Engineer: What surface does this minibinder cover on its target, a DUF4440 domain-containing protein from Pseudoalteromonas?

The target sequence is: MMSKIKAQTLAQLIELERTLMSEEVRSNASRLNELLDERFIEVSADGRRFDKDNVLARLPKEQAKGRKPTFHNQDFEGRMLCADVAQLSYRGALRRIKGGQWHYSVRMSIWCLNSNQDWRLVYHQGTPCEAFQLSR

The 89-residue starting design is: GKIEYLKKYTFIIDLRNGDYPYAYRVYAYVIRDENGKLKLVLAIYDLDPDAYGLDTGNPRVPDIVILDLKTGDLTKEEAKKIVKELLEA

In silico complex, binder last:
């Protein structure tokens, strides 16, 4: 039986997920390095694999040059996979161009506690889905 | 309802500068929609497939932008200017 996540832990992970999506963090390799586990892997909706080195080398430069997507993420749920591993799931909407249509996806992240008891992101994946109503 | 396609343009917008080049392929359609309104429909493809991490894009899926038009005689160069402004906003 999967352990029910404590409300405080869920709130913490939601805040960390939102922090990763912020312009401040996405434009700052040092902040990204602090939040991503050394083993971090992401798989995109088109099946491309990205690791921590890819993100640190590319993402801050794109943010600096104006590729600043808007995120609207909602309907967060969490569960503990084990004592120091949590899964966070949600529905996300992404817009890369001002005034453009949203791209909708269901997304999940795996967060792990390190030896210092800090949460680090180990895995992220999104799957395209049908449009949904954006919450306020 | 029927959509009337008036014009189709295909072009590249190249915003390469400094250390990090990027470019876009754009399909631009001038249409009259089902309500008789003139629209510019843009399908914008990011041509730099390694540009993103942390869920910032799928280069096989375009960004769709739909804009109102006052006339149906929009030129290709005018469409390019509109897209450049959108991308640099």
């Amino acid at each position: 039986m999967m352990s029910k996540i404590k409300a405080q832990t869920l709130a913490q992970l939601i805040e960390l997920e939102r922090t990763l999506m912020s312009e401040e963090v996405r434009s700052n390799a040092s902040r990204l390095n602090e939040l991503l586990d050394e083993r971090f892997i992401e798989v995109s909706a088109d099946g491309r694999r990205f690791d921590k080195d890819n993100v640190l080398a590319r993402l801050p430069k794109e943010q600096a040059k104006g590729r600043k997507p808007t995120f609207h993420n909602q309907d967060f749920e969490g569960r503990m996979l084990c004592a120091d591993v949590a899964q966070l799931s949600y529905r996300g909407a992404l817009r890369r161009i001002k005034g453009g249509q949203w791209h909708y996806s269901v997304r999940m992240s795996i967060w792990c506690l390190n030896s210092n008891q800090d949460w680090r992101l180990v895995y992220h994946q999104g799957t395209p889905c049908e449009a949904f109503q954006l919450s306020r | 309802g029927k959509i009337e396609y008036l014009k189709k343009y295909t072009f590249i917008i190249d915003l390469r500068n400094g250390d990090y080049p990027y470019a876009y392929r754009v399909y631009a359609y001038v249409i009259r929609d089902e309500n008789g309104k003139l629209k510019l429909v843009l399908a914008i493809y990011d041509l730099d497939p390694d540009a993103y991490g942390l869920d910032t894009g799928n280069p096989r899926v375009p960004d769709i932008v739909i804009l109102d038009l006052k006339t149906g005689d929009l030129t290709k160069e005018e469409a390019k200017k509109i897209v450049k402004e959108l991308l640099e906003a």

Analyst: It covers a patch of helices, strands and loops rich in charged side chains, including the target's Arg48, Arg58, Glu62, Lys65, Arg67 and Arg96. Target Val55, Leu59 and Ile97 offer nonpolar surface. A long binder loop lies across the patch, and the binder's fourth strand makes a backbone hydrogen bond with target Gln101. Every structure and outcome here is computed by a predictive model, with nothing measured in an experiment.

Engineer: Take each mutant against the working design, meaning the best so far. What does A23E do?

Analyst: It is predicted to be tolerated, with no real change in binding. Binder Ala23, on the second strand, only grazes target Arg67, and the glutamate finds no lasting partner. Placing an acid near an arginine does not guarantee a salt bridge. The starting sequence remains the working design.

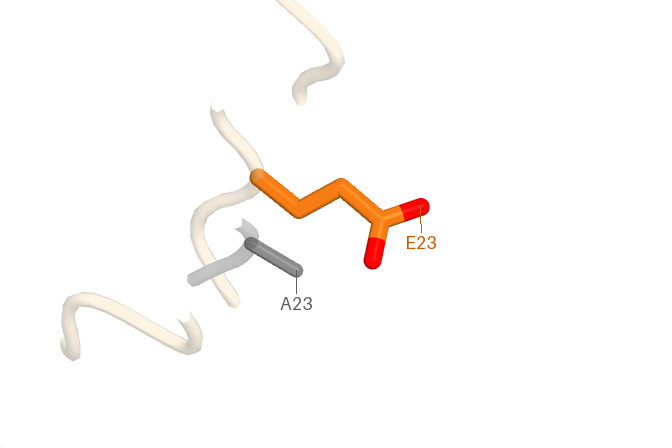
The A23E site has no target residue near enough to draw; close-ups show the old side chain in gray, the new in orange and target residues in blue. These views use one predicted model apiece and draw its polar contacts as dashes; a bond that most other predictions lack is treated as absent in the text.

Engineer: What about T56G, in the long loop?

Analyst: Predicted binding is about the same. Binder Thr56 touches the target only lightly in this design, near Arg26, Pro69 and Leu94, so there may be little to lose. Glycine also makes only glancing contacts, while neighbouring residues trade some interactions for others. Threonine stays.

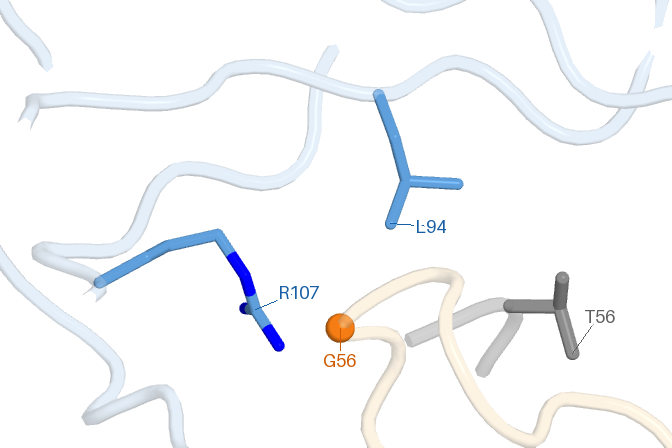
T56G with target Leu94 and Arg107, the old binder laid onto the new pose.

Engineer: And D48E together with A51G?

Analyst: The pair is predicted to be tolerated but brings no gain, so neither is kept. Binder Asp48 has a salt bridge to target Arg58, which the longer glutamate gives up for a faint contact with target Lys65. Loop position 51 makes only light contact as either alanine or glycine. That salt bridge appears dispensable here.

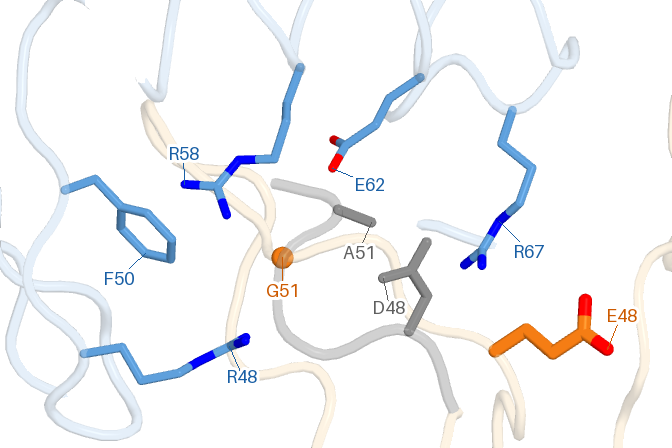
A51G and D48E with target Arg48, Phe50, Arg58, Glu62 and Arg67.

Engineer: How does D48S with L86F fare?

Analyst: This mutant is predicted to bind far worse and is dropped. It cannot be placed reliably on the target, so its contacts are unknown. Serine removes the charge of binder Asp48, but the previous mutant lost the same salt bridge without harm. Binder Leu86, in the helix, skims target Ile97 and Lys98, where a bulkier ring might fit poorly. Either substitution, or both, could be responsible.

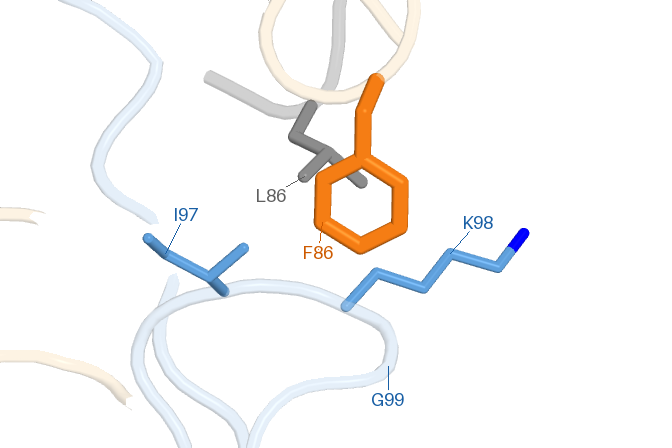
L86F with target Ile97, Lys98 and Gly99.

Engineer: What happens with D55G?

Analyst: It is predicted to bind more tightly, and becomes the working design. Binder Asp55, in the long loop, has a salt bridge to target Arg107 and a backbone hydrogen bond to target Glu42. Glycine merely brushes those residues, so the local contacts do not explain the gain. Perhaps it relaxes the loop, or removes an acid from the vicinity of Glu42.

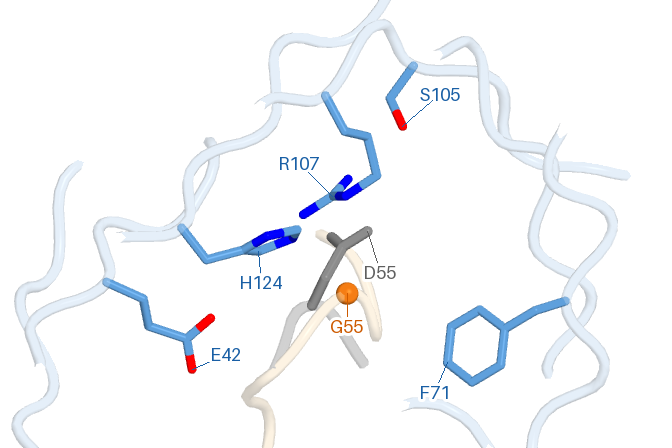
D55G with target Glu42, Phe71, Ser105, Arg107 and His124.

Engineer: What do A23S and G53T do on that background?

Analyst: Together they are predicted to be advantageous, and both are carried forward. Binder Gly53 has little contact with the target. Threonine there rests against target Phe50 and Arg58 and hydrogen-bonds to target Glu62 through both backbone and side chain. Its methyl and hydroxyl groups suit such a mixed surface. Binder position 23 has no persistent contact before or after, so Thr53 is the likelier contributor, though no mutant separates them.

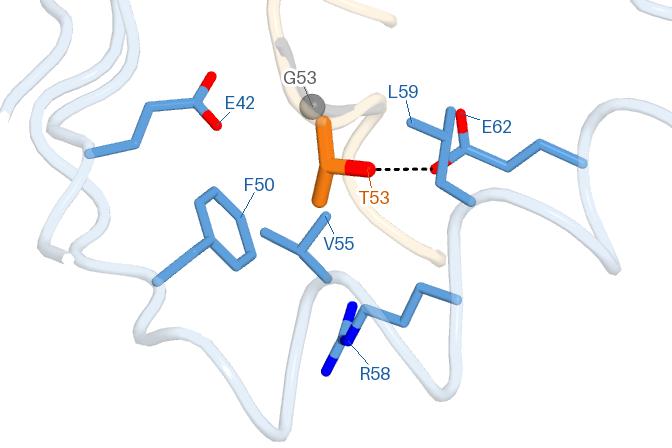
G53T with target Glu42, Phe50, Val55, Arg58, Leu59 and Glu62.

Engineer: And Y20E, on the second strand?

Analyst: The mutant is predicted to bind better, so Glu20 joins the working design. Binder Tyr20 lies against target Ala64 and Lys65, whereas glutamate keeps only the Ala64 contact. An acid may suit the nearby target lysines, although no salt bridge to them appears. The benefit could also be indirect, since binder Asp50 gains a salt bridge to target Arg58 and binder Thr56 a hydrogen bond to target Glu62.

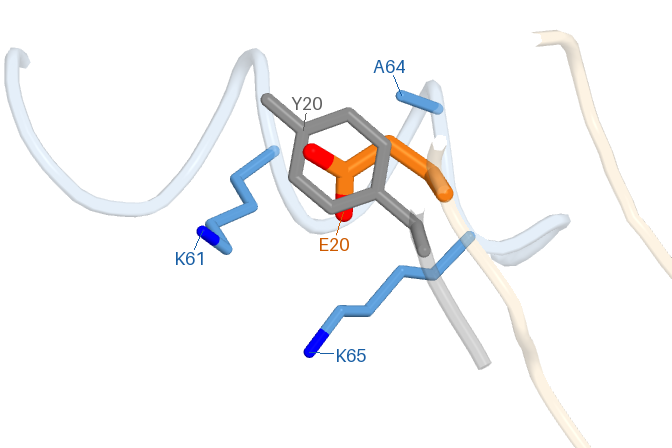
Y20E with target Lys61, Ala64 and Lys65.

Engineer: What is the effect of R60G?

Analyst: It is predicted to bind more weakly. Binder Arg60 reaches from the long loop to form a salt bridge with target Asp46, and glycine has no side chain to replace it. New backbone hydrogen bonds elsewhere in the loop apparently do not make up for the loss. Arginine is retained.

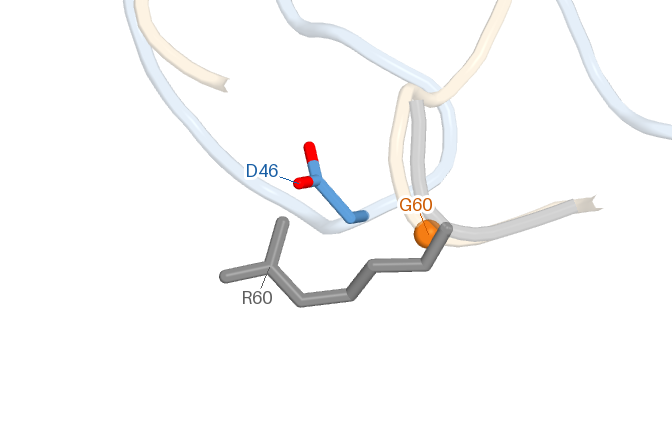
R60G with target Asp46.

Engineer: How about D63W, on the fourth strand?

Analyst: That substitution is predicted to be severely damaging and is not kept. Binder Asp63 sits against target Arg96 and Ile97, forms a salt bridge with Arg96 and hydrogen-bonds to target His103. Tryptophan preserves the packing but loses the polar interactions, with no changes in contacts elsewhere. This suggests that the site needs the carboxylate and that bulk cannot replace it.

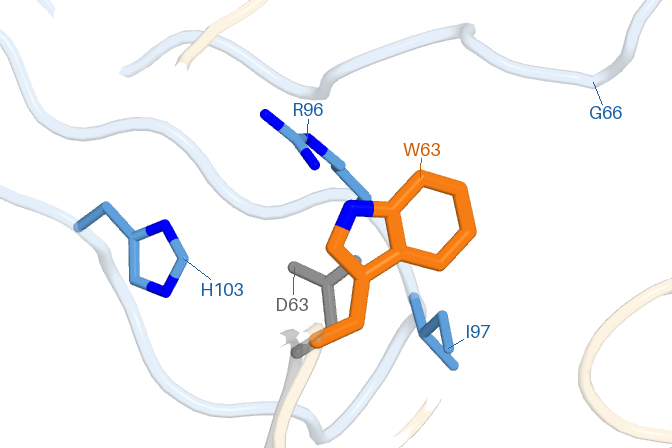
D63W with target Gly66, Arg96, Ile97 and His103.

Engineer: What does T56G do now, paired with L74V?

Analyst: This mutant is predicted to bind worse, and the working design stands. Binder Thr56 is now well engaged, hydrogen-bonding to target Arg26 and Glu62 and leaning on target Pro69. Glycine keeps only the backbone hydrogen bond to target Arg96. Binder position 74, in a loop, stays out of the interface with either residue. Threonine's larger role may explain why a once-tolerated substitution now accompanies a loss, although L74V cannot be excluded.

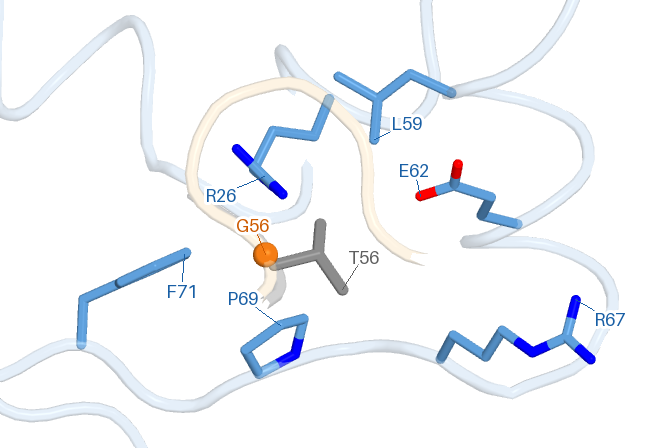
T56G with target Arg26, Leu59, Glu62, Arg67, Pro69 and Phe71.

Engineer: And Y22W?

Analyst: Weaker binding is predicted, so tyrosine stays. Both rings reach from the second strand to lie against target Lys65 and Gly66. Elsewhere, binder Asn17 loses its hydrogen bond to the backbone of target Ala64 and binder Ala51 leaves target Phe50, although binder Glu20 gains a salt bridge to Lys65. The larger ring may shift the fit unfavorably, but the contacts give no clear cause.

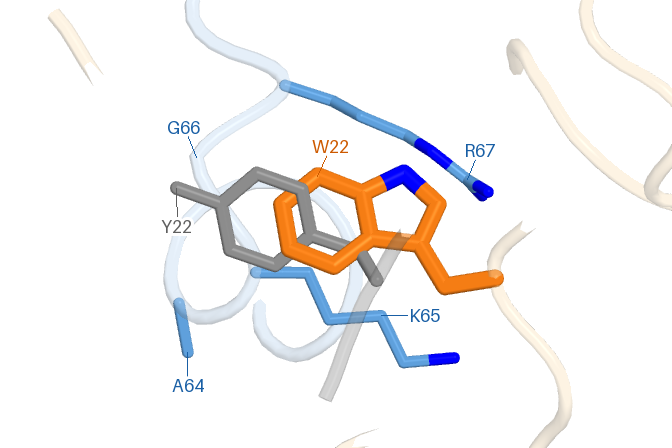
Y22W with target Ala64, Lys65, Gly66 and Arg67.

Engineer: What comes of T10E?

Analyst: It is predicted to be tolerated, leaving binding much as it is. Neither threonine nor glutamate at this position on the binder's first strand holds a contact with the target, and the rest of the interface is unchanged. It is not adopted.

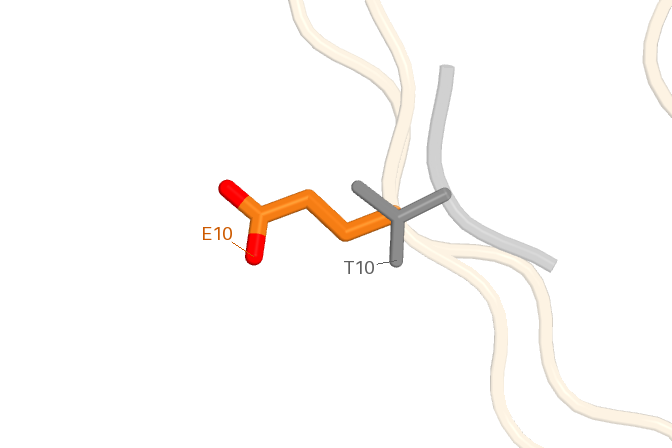
T10E, with no target residue close enough to draw.

Engineer: How does D19K combined with T56G compare?

Analyst: The combination is predicted to be damaging and is set aside. Binder loop position 19 has no stable target partner as aspartate or lysine. Binder Gly56 again gives up the hydrogen bonds to target Arg26 and Glu62, and here the backbone bond to target Arg96 goes too. Two weaker mutants sharing T56G point toward the threonine, though neither isolates it on this background.

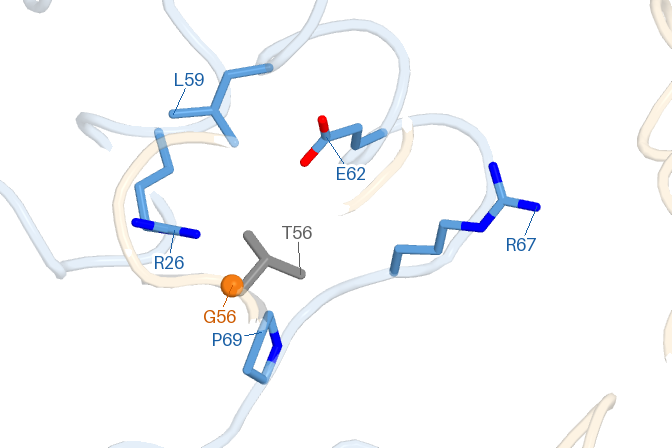
T56G with target Arg26, Leu59, Glu62, Arg67 and Pro69.

Engineer: What about R60G with G72P?

Analyst: This pair is predicted to bind more weakly, and neither is carried forward. The salt bridge from binder Arg60 to target Asp46 disappears again, while binder loop position 72 does not engage the target before or after. R60G is unfavorable alone, so it could account for the result without any harm from the proline.

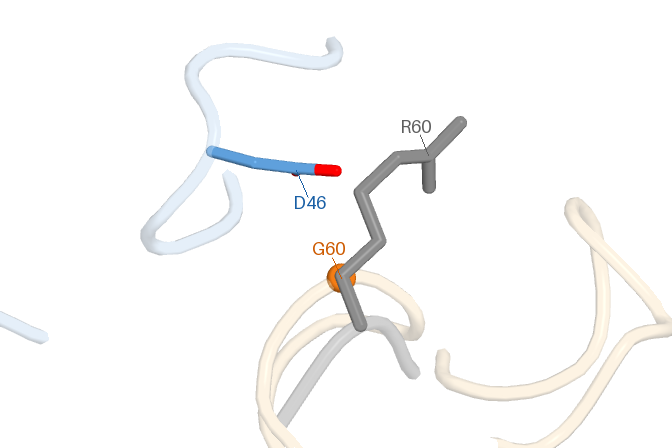
R60G beside target Asp46.

Engineer: And A43K, on the third strand?

Analyst: It is predicted to bind about as well as the working design, which stays as it is. Although neighbouring binder Ile44 touches target Ile97, neither alanine nor lysine at position 43 settles against the target. That probably explains why the added length and charge matter so little.

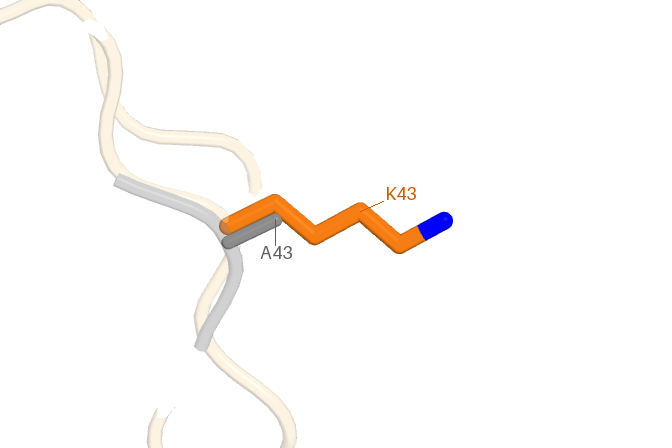
A43K, with no target residue within drawing distance.

Engineer: What do I44L and D63K do together?

Analyst: They are predicted to make binding far worse and are discarded. No dependable arrangement of the complex emerges, so only the old contacts offer clues. Lysine in place of binder Asp63 would put a positive charge beside target Arg96, turning attraction into repulsion, and D63W already suggests that the aspartate matters. Leucine might also disturb the fit of binder position 44 against target Ile97, so the blame cannot be assigned to one.

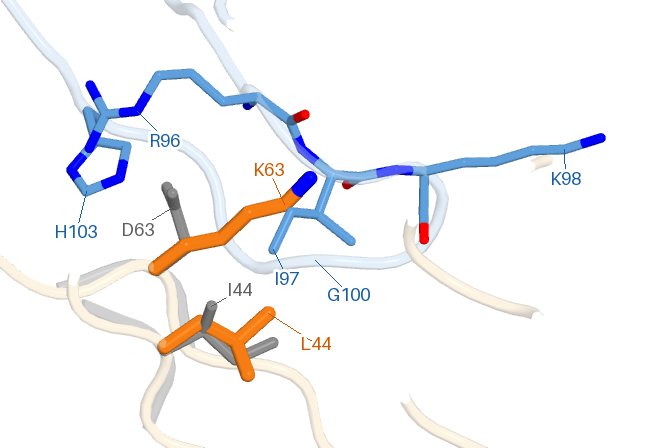
D63K and I44L with target Arg96, Ile97, Lys98, Gly100 and His103, the mutant laid onto the earlier design's pose.

Engineer: Which design comes out best overall?

Analyst: The one carrying Y20E, A23S, G53T and D55G. It is predicted to bind far better than the start, and its interface is modelled with confidence.

Its sequence is: GKIEYLKKYTFIIDLRNGDEPYSYRVYAYVIRDENGKLKLVLAIYDLDPDAYTLGTGNPRVPDIVILDLKTGDLTKEEAKKIVKELLEA

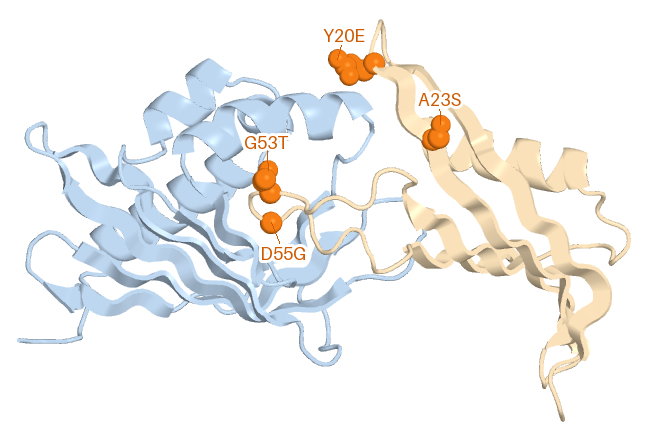
The final complex, with the target pale blue, the binder pale orange and side chains that differ from the start as orange spheres.

Engineer: So what does this target want from a binder?

Analyst: The predictions favor well-placed charge pairs, above all binder Asp63 facing target Arg96 and His103, and also binder Arg60 facing target Asp46. In the binder's long loop they favor glycine at 55 and probably threonines at 53 and 56, which hydrogen-bond to target Glu62. On the second strand they prefer glutamate to tyrosine at 20, and tyrosine to tryptophan at 22.

The modelled interface also uses binder Asp46, Asp48 and Asp50 against target arginines, binder Leu54 against target Leu20, Val55 and Leu59, and binder Ile44, Val65 and Leu87 around target Ile97, though no mutant tests these individually.

The predictions argue against a bulky or positive residue at binder position 63, against glycine at 60, and against combining D48S with L86F. They also suggest keeping Thr56 once its hydrogen bonds have formed. Adding charge where it finds no partner, as at binder positions 10, 23 and 43, brings no predicted gain.